# Substitutions in a minibinder against a leucine-rich repeat protein

The binder covered a short strand and its flanking loops near the C-terminal end of a leucine-rich repeat domain-containing protein from Enterobacteriaceae. This surface mixed leucines with polar side chains and offered exposed backbone for hydrogen bonding. All structures and binding effects described here were computed, not measured, and may be mistaken.

Target sequence: MSLWDALRMNMMISYQELVRTFPNKETISSNFCERLEQWGNKSLNNGEERAIAVERIKEAYNSNMASLDLSYLDLSELPPIPSTVNTLNLENNCLTCLDFADNASLVNINLSFNKIKTITFPNEPKLENIYIDHNNLESLDLKNQHSLVNLEAQNNNLKKN

Starting minibinder: MKKEYAFRYLYRRYYEGKPRELRVKMNLEDSPEALRKFDKSIERSLRAGGAKNIKTIEEEPLL

Backbone model:
């Protein structure tokens, strides 16, 4: 019988308590979780589904997931994104200003159909696929994106490029 | 007036035997100057990553 099977047989009334009293290393270094809860508590009556985003981000963080889908949540501000995420979907939100400098593991990012005016990409060259069409970009700097394979940036306000 | 363009960049890296590819869709001013400035910007980014023998192919954008 595996440890997980024993946990599932409700000999684990304390499994939930073991998780609480035995925090994993990520819970102990809880700046991420604290920042996430602070971000989630900023949700005001504007149709944003920050509570759903927080739930998905917690799952991704606790399970070291590589993919995170935050599309169609009417988000107006970028939440903290776990460092294990390499594929991030933010399609169809209301984002305007994004900073991904600290998310160096990103490989695929979908930002289509937002209101993005400015974006900072990570300095490390891992991004391969960027979808940022249908936004409000006025400029786009790709000089450090050496791994790039696909870029979709149509339907923006790119002026003197 | 801006026009939608699709480009394909073929290049080699670190004397690799196989070409690499970058595809871009973007709206640019429909002028030779705007196209040259954009192409130079992409080429500079690719060269910073070690690209050599860069060839640019304009393609018809997909709907």
């Amino acid at each position: 019988m595996s440890l997980w099977d024993a946990l599932r047989m409700n000999m684990m009334i304390s499994y939930q308590e073991l998780v609480r009293t035995f925090p994993n290393k990520e819970t102990i270094s809880s700046n991420f979780c604290e920042r996430l809860e602070q971000w989630g508590n900023k949700s005001l009556n504007n149709g944003e589904e920050r509570a759903i985003a927080v739930e998905r981000i917690k799952e991704a963080y606790n399970s070291n997931m590589a993919s995170l889908d935050l599309s169609y949540l009417d988000l107006s501000e970028l939440p903290p994104i776990p460092s294990t995420v390499n594929t991030l979907n933010l399609e169809n939100n209301c984002l305007t200003c994004l900073d991904f400098a600290d998310n160096a593991s990103l490989v695929n990012i979908n930002l289509s159909f937002n209101k993005i005016k400015t974006i900072t990409f990570p300095n490390e060259p891992k991004l391969e696929n960027i979808y940022i069409d249908h936004n409000n970009l006025e400029s786009l700097d790709l000089k450090n994106q050496h791994s790039l394979v696909n870029l979709e940036a149509q339907n923006n306000n790119l002026k003197k490029n | 007036m801006k026009k939608e363009y699709a480009f394909r960049y073929l290049y080699r890296r670190y004397y690799e035997g196989k070409p690499r590819e970058l595809r871009v869709k973007m709206n640019l001013e429909d002028s030779p100057e705007a196209l040259r400035k954009f192409d130079k910007s992409i080429e500079r980014s690719l060269r910073a990553g070690g690209a050599k023998n860069i060839k640019t192919i304009e393609e018809e954008p997909l709907l």

The second strand of the 63-residue binder paired with the target backbone at Val149, Leu151 and Ala153, while its helix lay against target Leu142, Lys143 and His146. Each variant was built on, and compared with, the best design so far, called the incumbent. Residues belong to the binder unless assigned to the target.

## The paired strand and the helix

The first variant, E4D, R23M and A48L, ranked lower than the starting design. Glu4 had packed on target Gln154, Arg23 had paired through its backbone, and Ala48 had grazed target Lys143 and His146. The variant could not be placed reliably, so the cause remained unclear.

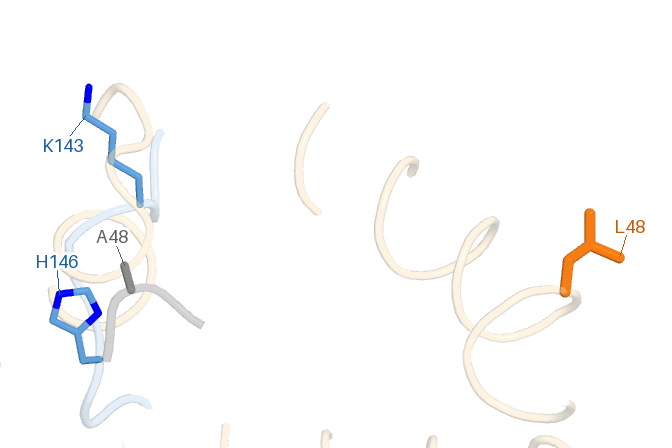
A48L overlaid on the earlier pose near target Lys143 and His146, with the old side chain gray, the new one orange and target residues blue. Throughout, dashed lines are the polar contacts of just the one model drawn; the description keeps to bonds found in a majority of the models.

R13Y, Y15F, L28F and A48R ranked higher and became the incumbent. Arg48 formed a salt bridge with target Asp141 and packed on target Lys143, despite their like charges. Phe15 and Phe28 gained packing on target His146 and Lys159, respectively, while Tyr13 made only light contact. The pose also shifted, adding hydrogen bonds from Arg20 and Lys25 but losing earlier contacts of Lys2 and Glu4, so no substitution could be credited alone.

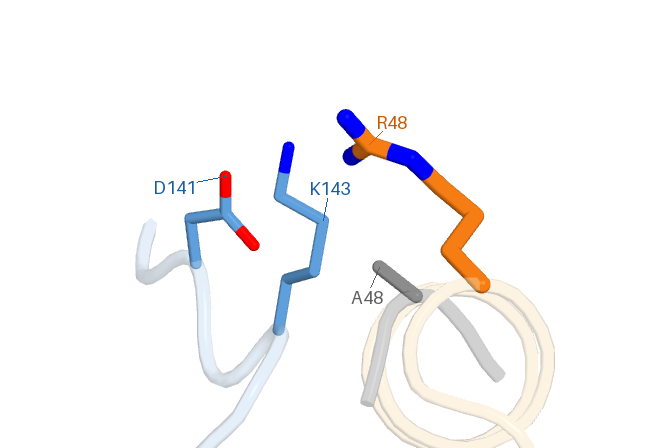
A48R near target Asp141 and Lys143, with the old binder overlaid on the new pose.

The combination F7Y, S41E and S45D was predicted to be neutral and was not kept. Asp45 preserved serine's packing and hydrogen bond to the backbone of target Leu142, but brought a negative charge near target Asp141. Glu41 only brushed target Asn161, and position 7 remained without steady contact.

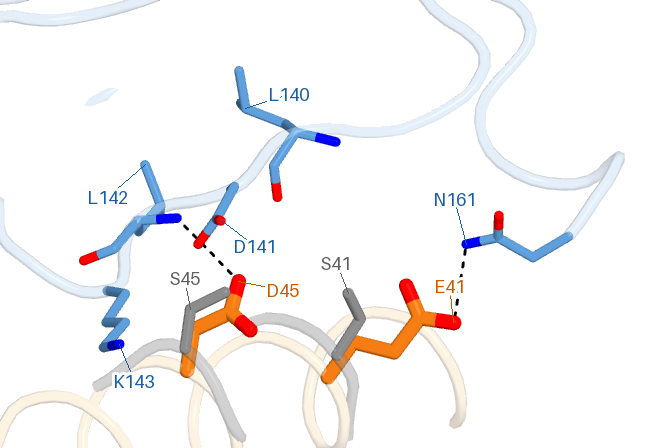
S45D and S41E near target Asp141, Leu142 and Asn161.

Predicted binding was weaker with N27Y, F28D and G49S, and no dependable pose emerged. Asn27 had bonded to the backbone of target Asn155, Phe28 had packed on target Lys159, and the Gly49 backbone had bonded to target His146. Lost aromatic packing or crowding at the former glycine might have contributed.

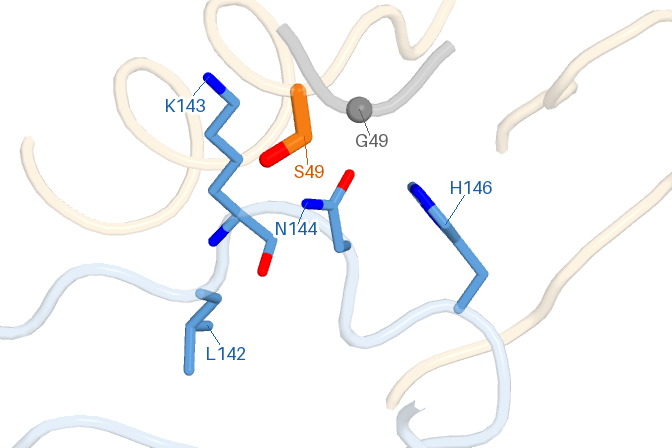
G49S near target Lys143 and His146.

## Side chains along the strand

The calculation disfavored E4D, R23K, K25M and F38A. Strand pairing survived, and Asp4 retained a hydrogen bond to target Asn155. However, Met25 lacked lysine's packing on target Gln154, Ala38 scarcely reached target Leu158 where phenylalanine had packed, and Met26 lost its packing on target Ala153. Backbone pairing apparently could not compensate for thinner side-chain contact.

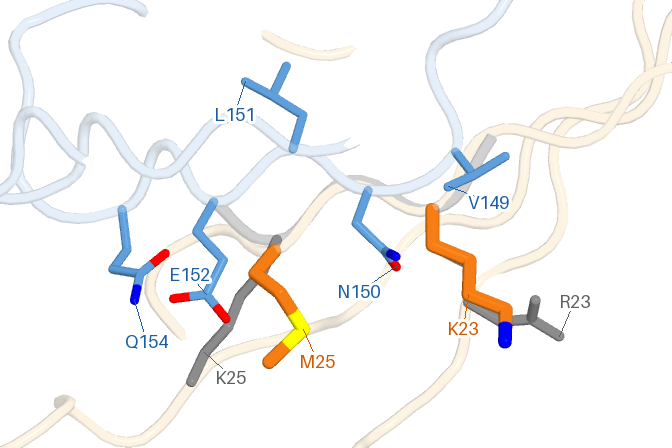
K25M and R23K beside target Val149, Leu151, Glu152 and Gln154.

L22E, N27S, F28N and I42V ranked far lower, with no trustworthy placement. Leu22 had rested on target Leu148, Val149 and Asn150, a largely nonpolar patch where a carboxylate would probably be costly to bury. The other substitutions shortened side chains that had packed on target Gln154, Lys159 and Leu142.

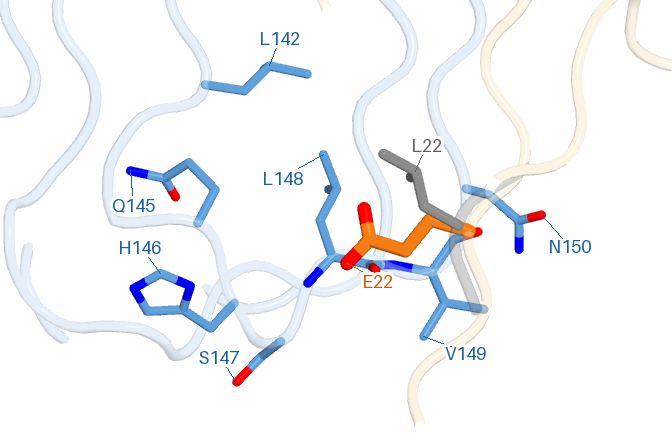
L22E overlaid on the earlier pose near target Leu148, Val149 and Asn150.

With M26S, R48A and E59R, predicted affinity was lower. Ser26 gave up methionine's packing on target Ala153 and Leu158, and Ala48 lost the salt bridge to target Asp141 and most contact with target Lys143. Position 59 made no steady contact, leaving the two truncations as the likelier causes, though they could not be separated.

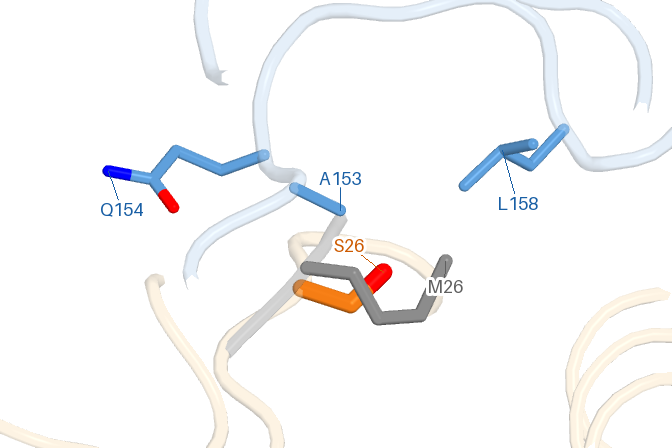
M26S near target Ala153, Gln154 and Leu158.

The variant carrying Y13N, R23I and S45N was strongly disfavored by the calculation. Tyr13 had lightly touched the loop around target His146, Arg23 had paired with the target strand, and Ser45 had bonded to target Leu142. Without a credible new pose, there was no telling which loss mattered.

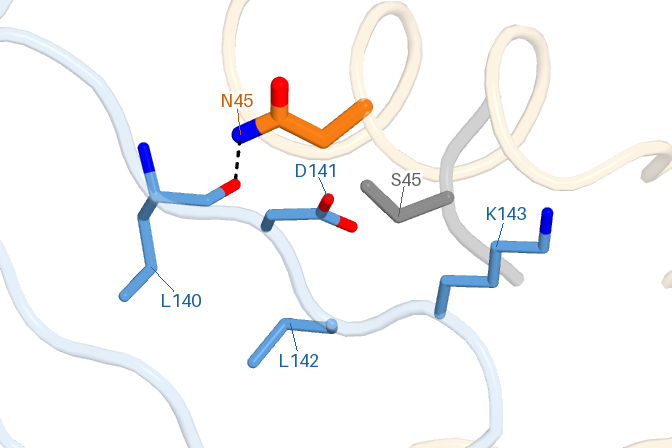
S45N near target Asp141, Leu142 and Lys143.

## Around target His146 and Val149

F15L, F28Y, A34V and G50D were together predicted to be deleterious. Leu15 barely reached target His146, on which phenylalanine had packed, and Asp50 lost glycine's slight contact there. Tyr28 no longer held target Lys159, although Val34 now packed on it. That gain seemingly did not offset the loss of aromatic contacts.

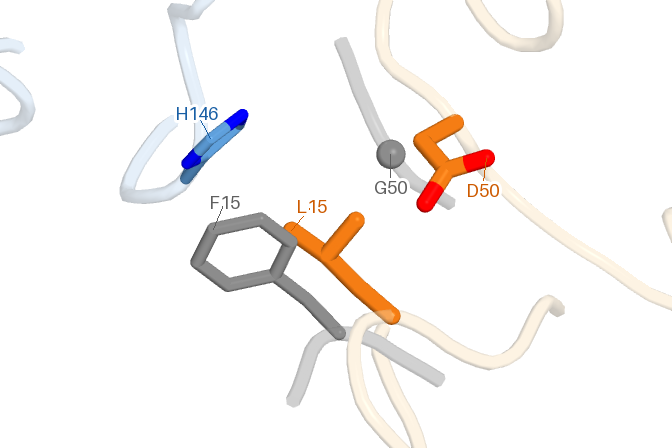
F15L and G50D near target His146.

R20Y, E21Y and L22I also ranked lower, and their pose was uncertain. Arg20 had hydrogen-bonded to the backbone of target His146, while Glu21 had only skimmed target Leu148 and Val149. Isoleucine kept position 22 hydrophobic, but its branching near the backbone may have fitted that patch less well.

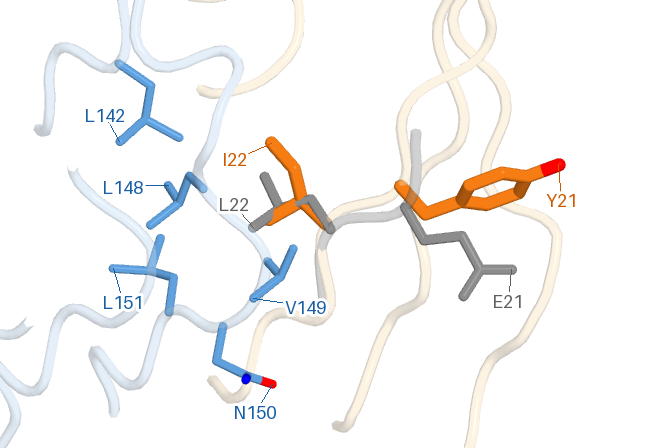
L22I and E21Y near target Leu148, Val149 and Asn150.

## The helix and the periphery

Predicted binding was stronger with S45D and I57T, and this variant became the incumbent. Asp45 again kept the hydrogen bond and packing at target Leu142, despite the nearby like charge of target Asp141. Thr57 made no steady contact. These contacts did not explain the gain, and S45D had earlier appeared in a neutral combination.

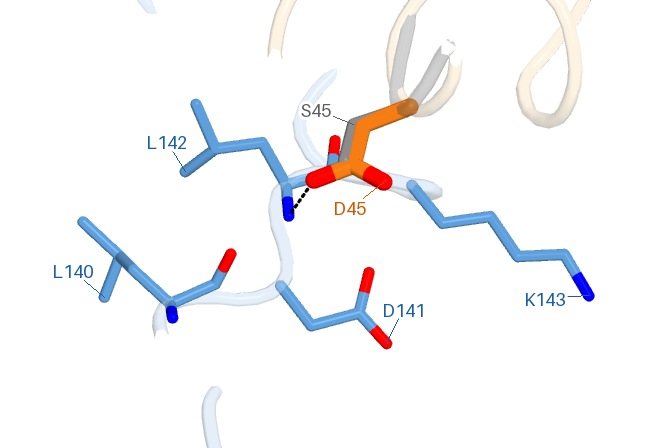
S45D near target Asp141 and Leu142, with the old binder overlaid on the new pose.

R8K and K37R left the ranking essentially unchanged, so the incumbent stayed. Whereas Lys37 had grazed target Asn161, Arg37 bonded to the backbone of target Lys159; position 8 had no steady partner. An exposed hydrogen bond competes with water, which may explain the lack of benefit.

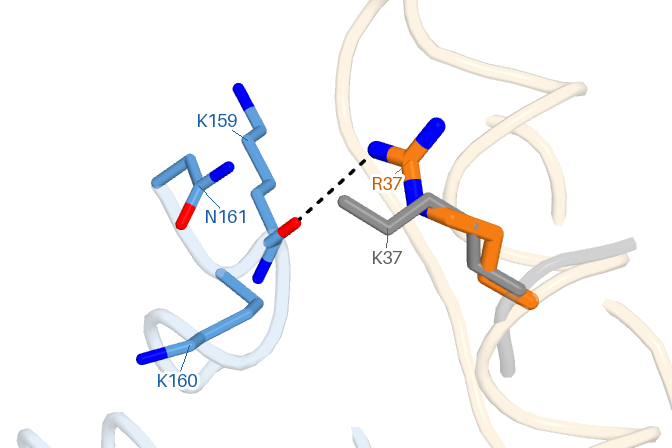
K37R near target Lys159 and Asn161.

For E21D, R23K and L62G, predicted affinity was lower. Asp21 still brushed target Leu148 and Val149, Lys23 kept the backbone pairing, and position 62 stayed clear of the target. The contacts offered no explanation, although aspartate generally suits strands less well than glutamate.

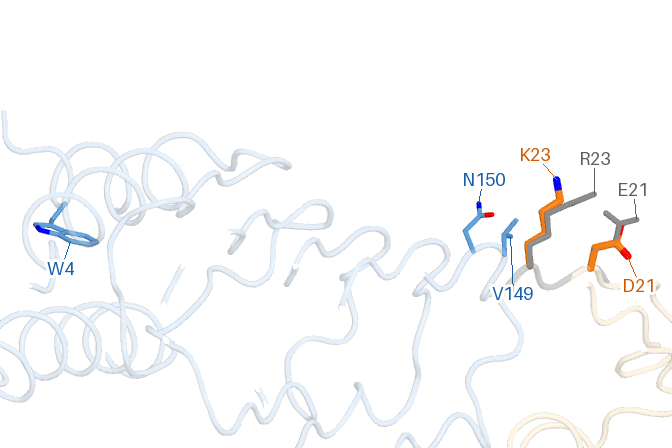
R23K and E21D near target Val149 and Asn150.

E21W, V24M, R48E and G49L were predicted to be strongly deleterious, and the binder could not be positioned with confidence. Larger side chains replaced the lightly touching Glu21, Val24 on target Leu151, and Gly49 beside target His146. Crowding was one possibility; another was repulsion between Glu48 and target Asp141.

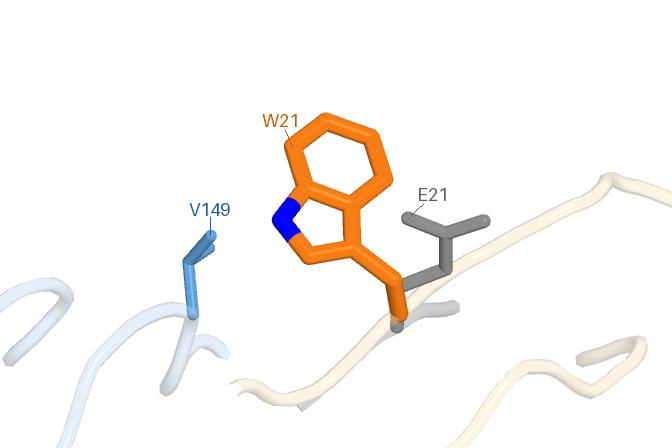
E21W near target Val149.

The calculation favored R36E, D39A and K52T, which were carried into a new incumbent. None of these positions contacted the target steadily before or after, but Phe28 gained packing on target Leu158. The effect was presumably indirect, perhaps through the binder's own conformation.

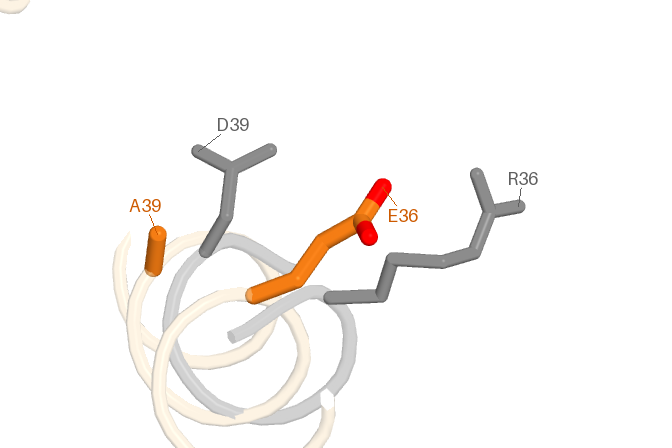
R36E and D39A, with no target residue close enough to be drawn.

## Around target Ala153, Leu158 and Leu142

A6I, M26S and S31D ranked higher and supplied the next incumbent. By now Met26 only grazed target Ala153 and Gln154, and Ser26 made a hydrogen bond to the backbone of target Ala153. Ile6 and Asp31 had no steady contacts. M26S had earlier been part of a lower-ranked variant, but there it removed packing, made no such bond and accompanied R48A, so its value probably depended on context.

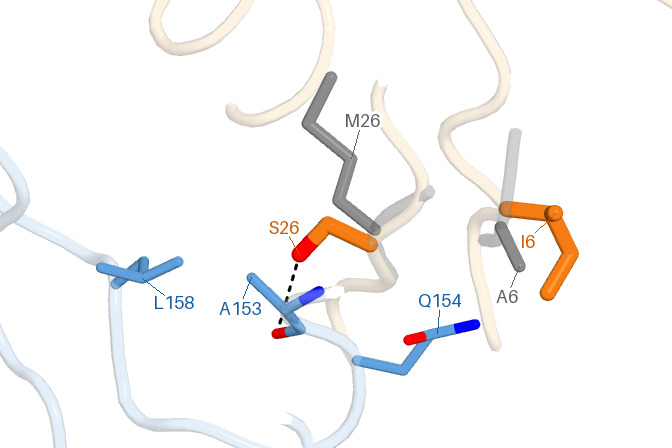
M26S and A6I, shown with target Ala153, Gln154 and Leu158.

Predicted binding was much weaker with Y13Q, F28L, F38Y and D45F, which gave no reliable pose. Tyr13 had been marginal, but Phe28 and Phe38 had both packed on target Leu158. Phenylalanine at position 45 added bulk and could not supply a side-chain hydrogen bond to target Leu142.

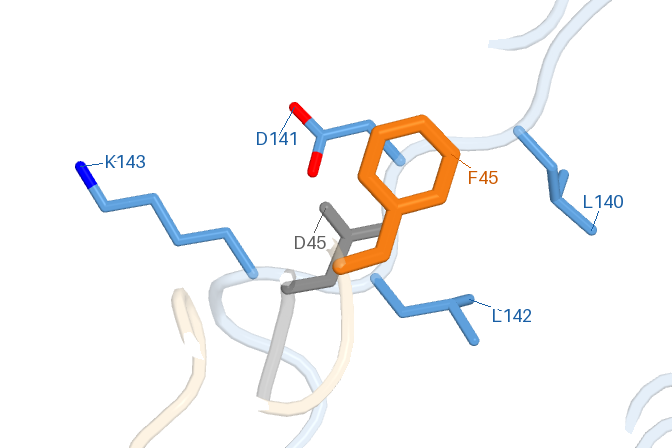
D45F overlaid on the earlier pose near target Asp141 and Leu142.

V24T, K25P, N27D and D45Y ranked far lower, and their placement was unresolved. Lys25 had paired with the target backbone and formed a salt bridge with target Glu152; proline lacks both the amide hydrogen and the charge for those roles. The other substitutions altered residues packed on target Leu151, Gln154 and Leu142.

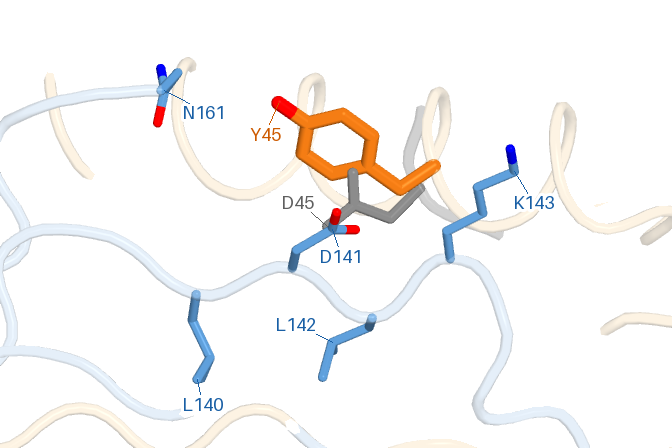
D45Y overlaid on the earlier pose near target Asp141, Leu142 and Lys143.

The calculation strongly disfavored R20F, V24P, F28M and D45R, again without a convincing pose. Proline could have distorted the paired strand where Val24 had met target Leu151. The contacts of Arg20 with target His146 and Phe28 with target Leu158 were also at stake. Any attraction between Arg45 and target Asp141 did not rescue the combination.

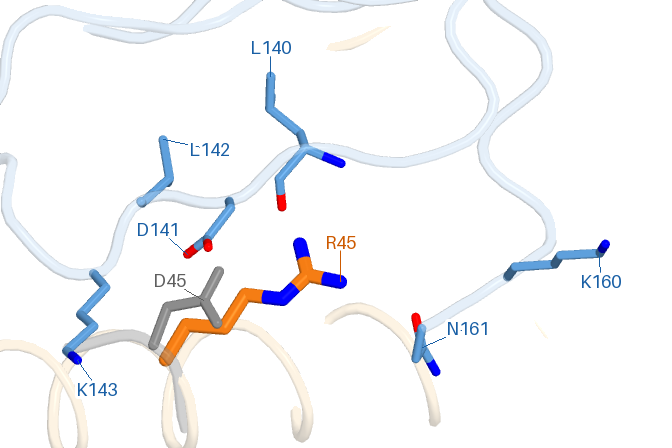
D45R overlaid on the earlier pose near target Asp141, Leu142 and Lys143.

## What the target asks of a binder

The best design was the incumbent established by A6I, M26S and S31D. It also retained R13Y, Y15F, L28F, A48R, S45D, I57T, R36E, D39A and K52T, ranked far higher than the start, and had a confidently predicted interface.

Final minibinder: MKKEYIFRYLYRYYFEGKPRELRVKSNFEDDPEALEKFAKSIERDLRRGGATNIKTTEEEPLL

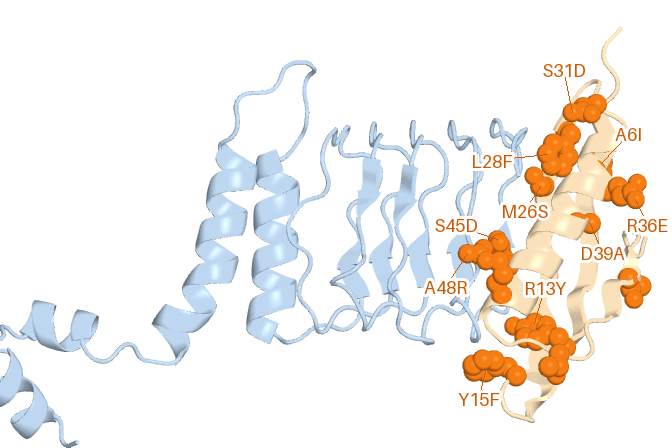
The final complex, with the target pale blue, the binder pale orange and side chains that differ from the start as orange spheres.

Because substitutions came in groups, preferences at individual positions remained inferences. The predictions favored a regular strand pairing through positions 23 and 25 with target Val149, Leu151 and Ala153. Hydrophobic Leu22 and Val24 covered target Leu148, Val149 and Leu151, positive Lys25 met target Glu152, and small polar Ser26 and Asn27 bonded to target backbone.

On either side, the predictions favored phenylalanines: Phe15 on target His146, and Phe28 and Phe38 on target Leu158. Arg20 and the Gly49 backbone also bonded to target His146. The helix suited hydrophobic Ile42 and a compact serine or aspartate at position 45 against target Leu142, with positive Arg48 reaching target Asp141.

The calculations argued against combinations that put proline in the paired strand, charge at position 22, bulk at 45 or 49, or alanine or glutamate at 48, and against those that replaced the interface phenylalanines.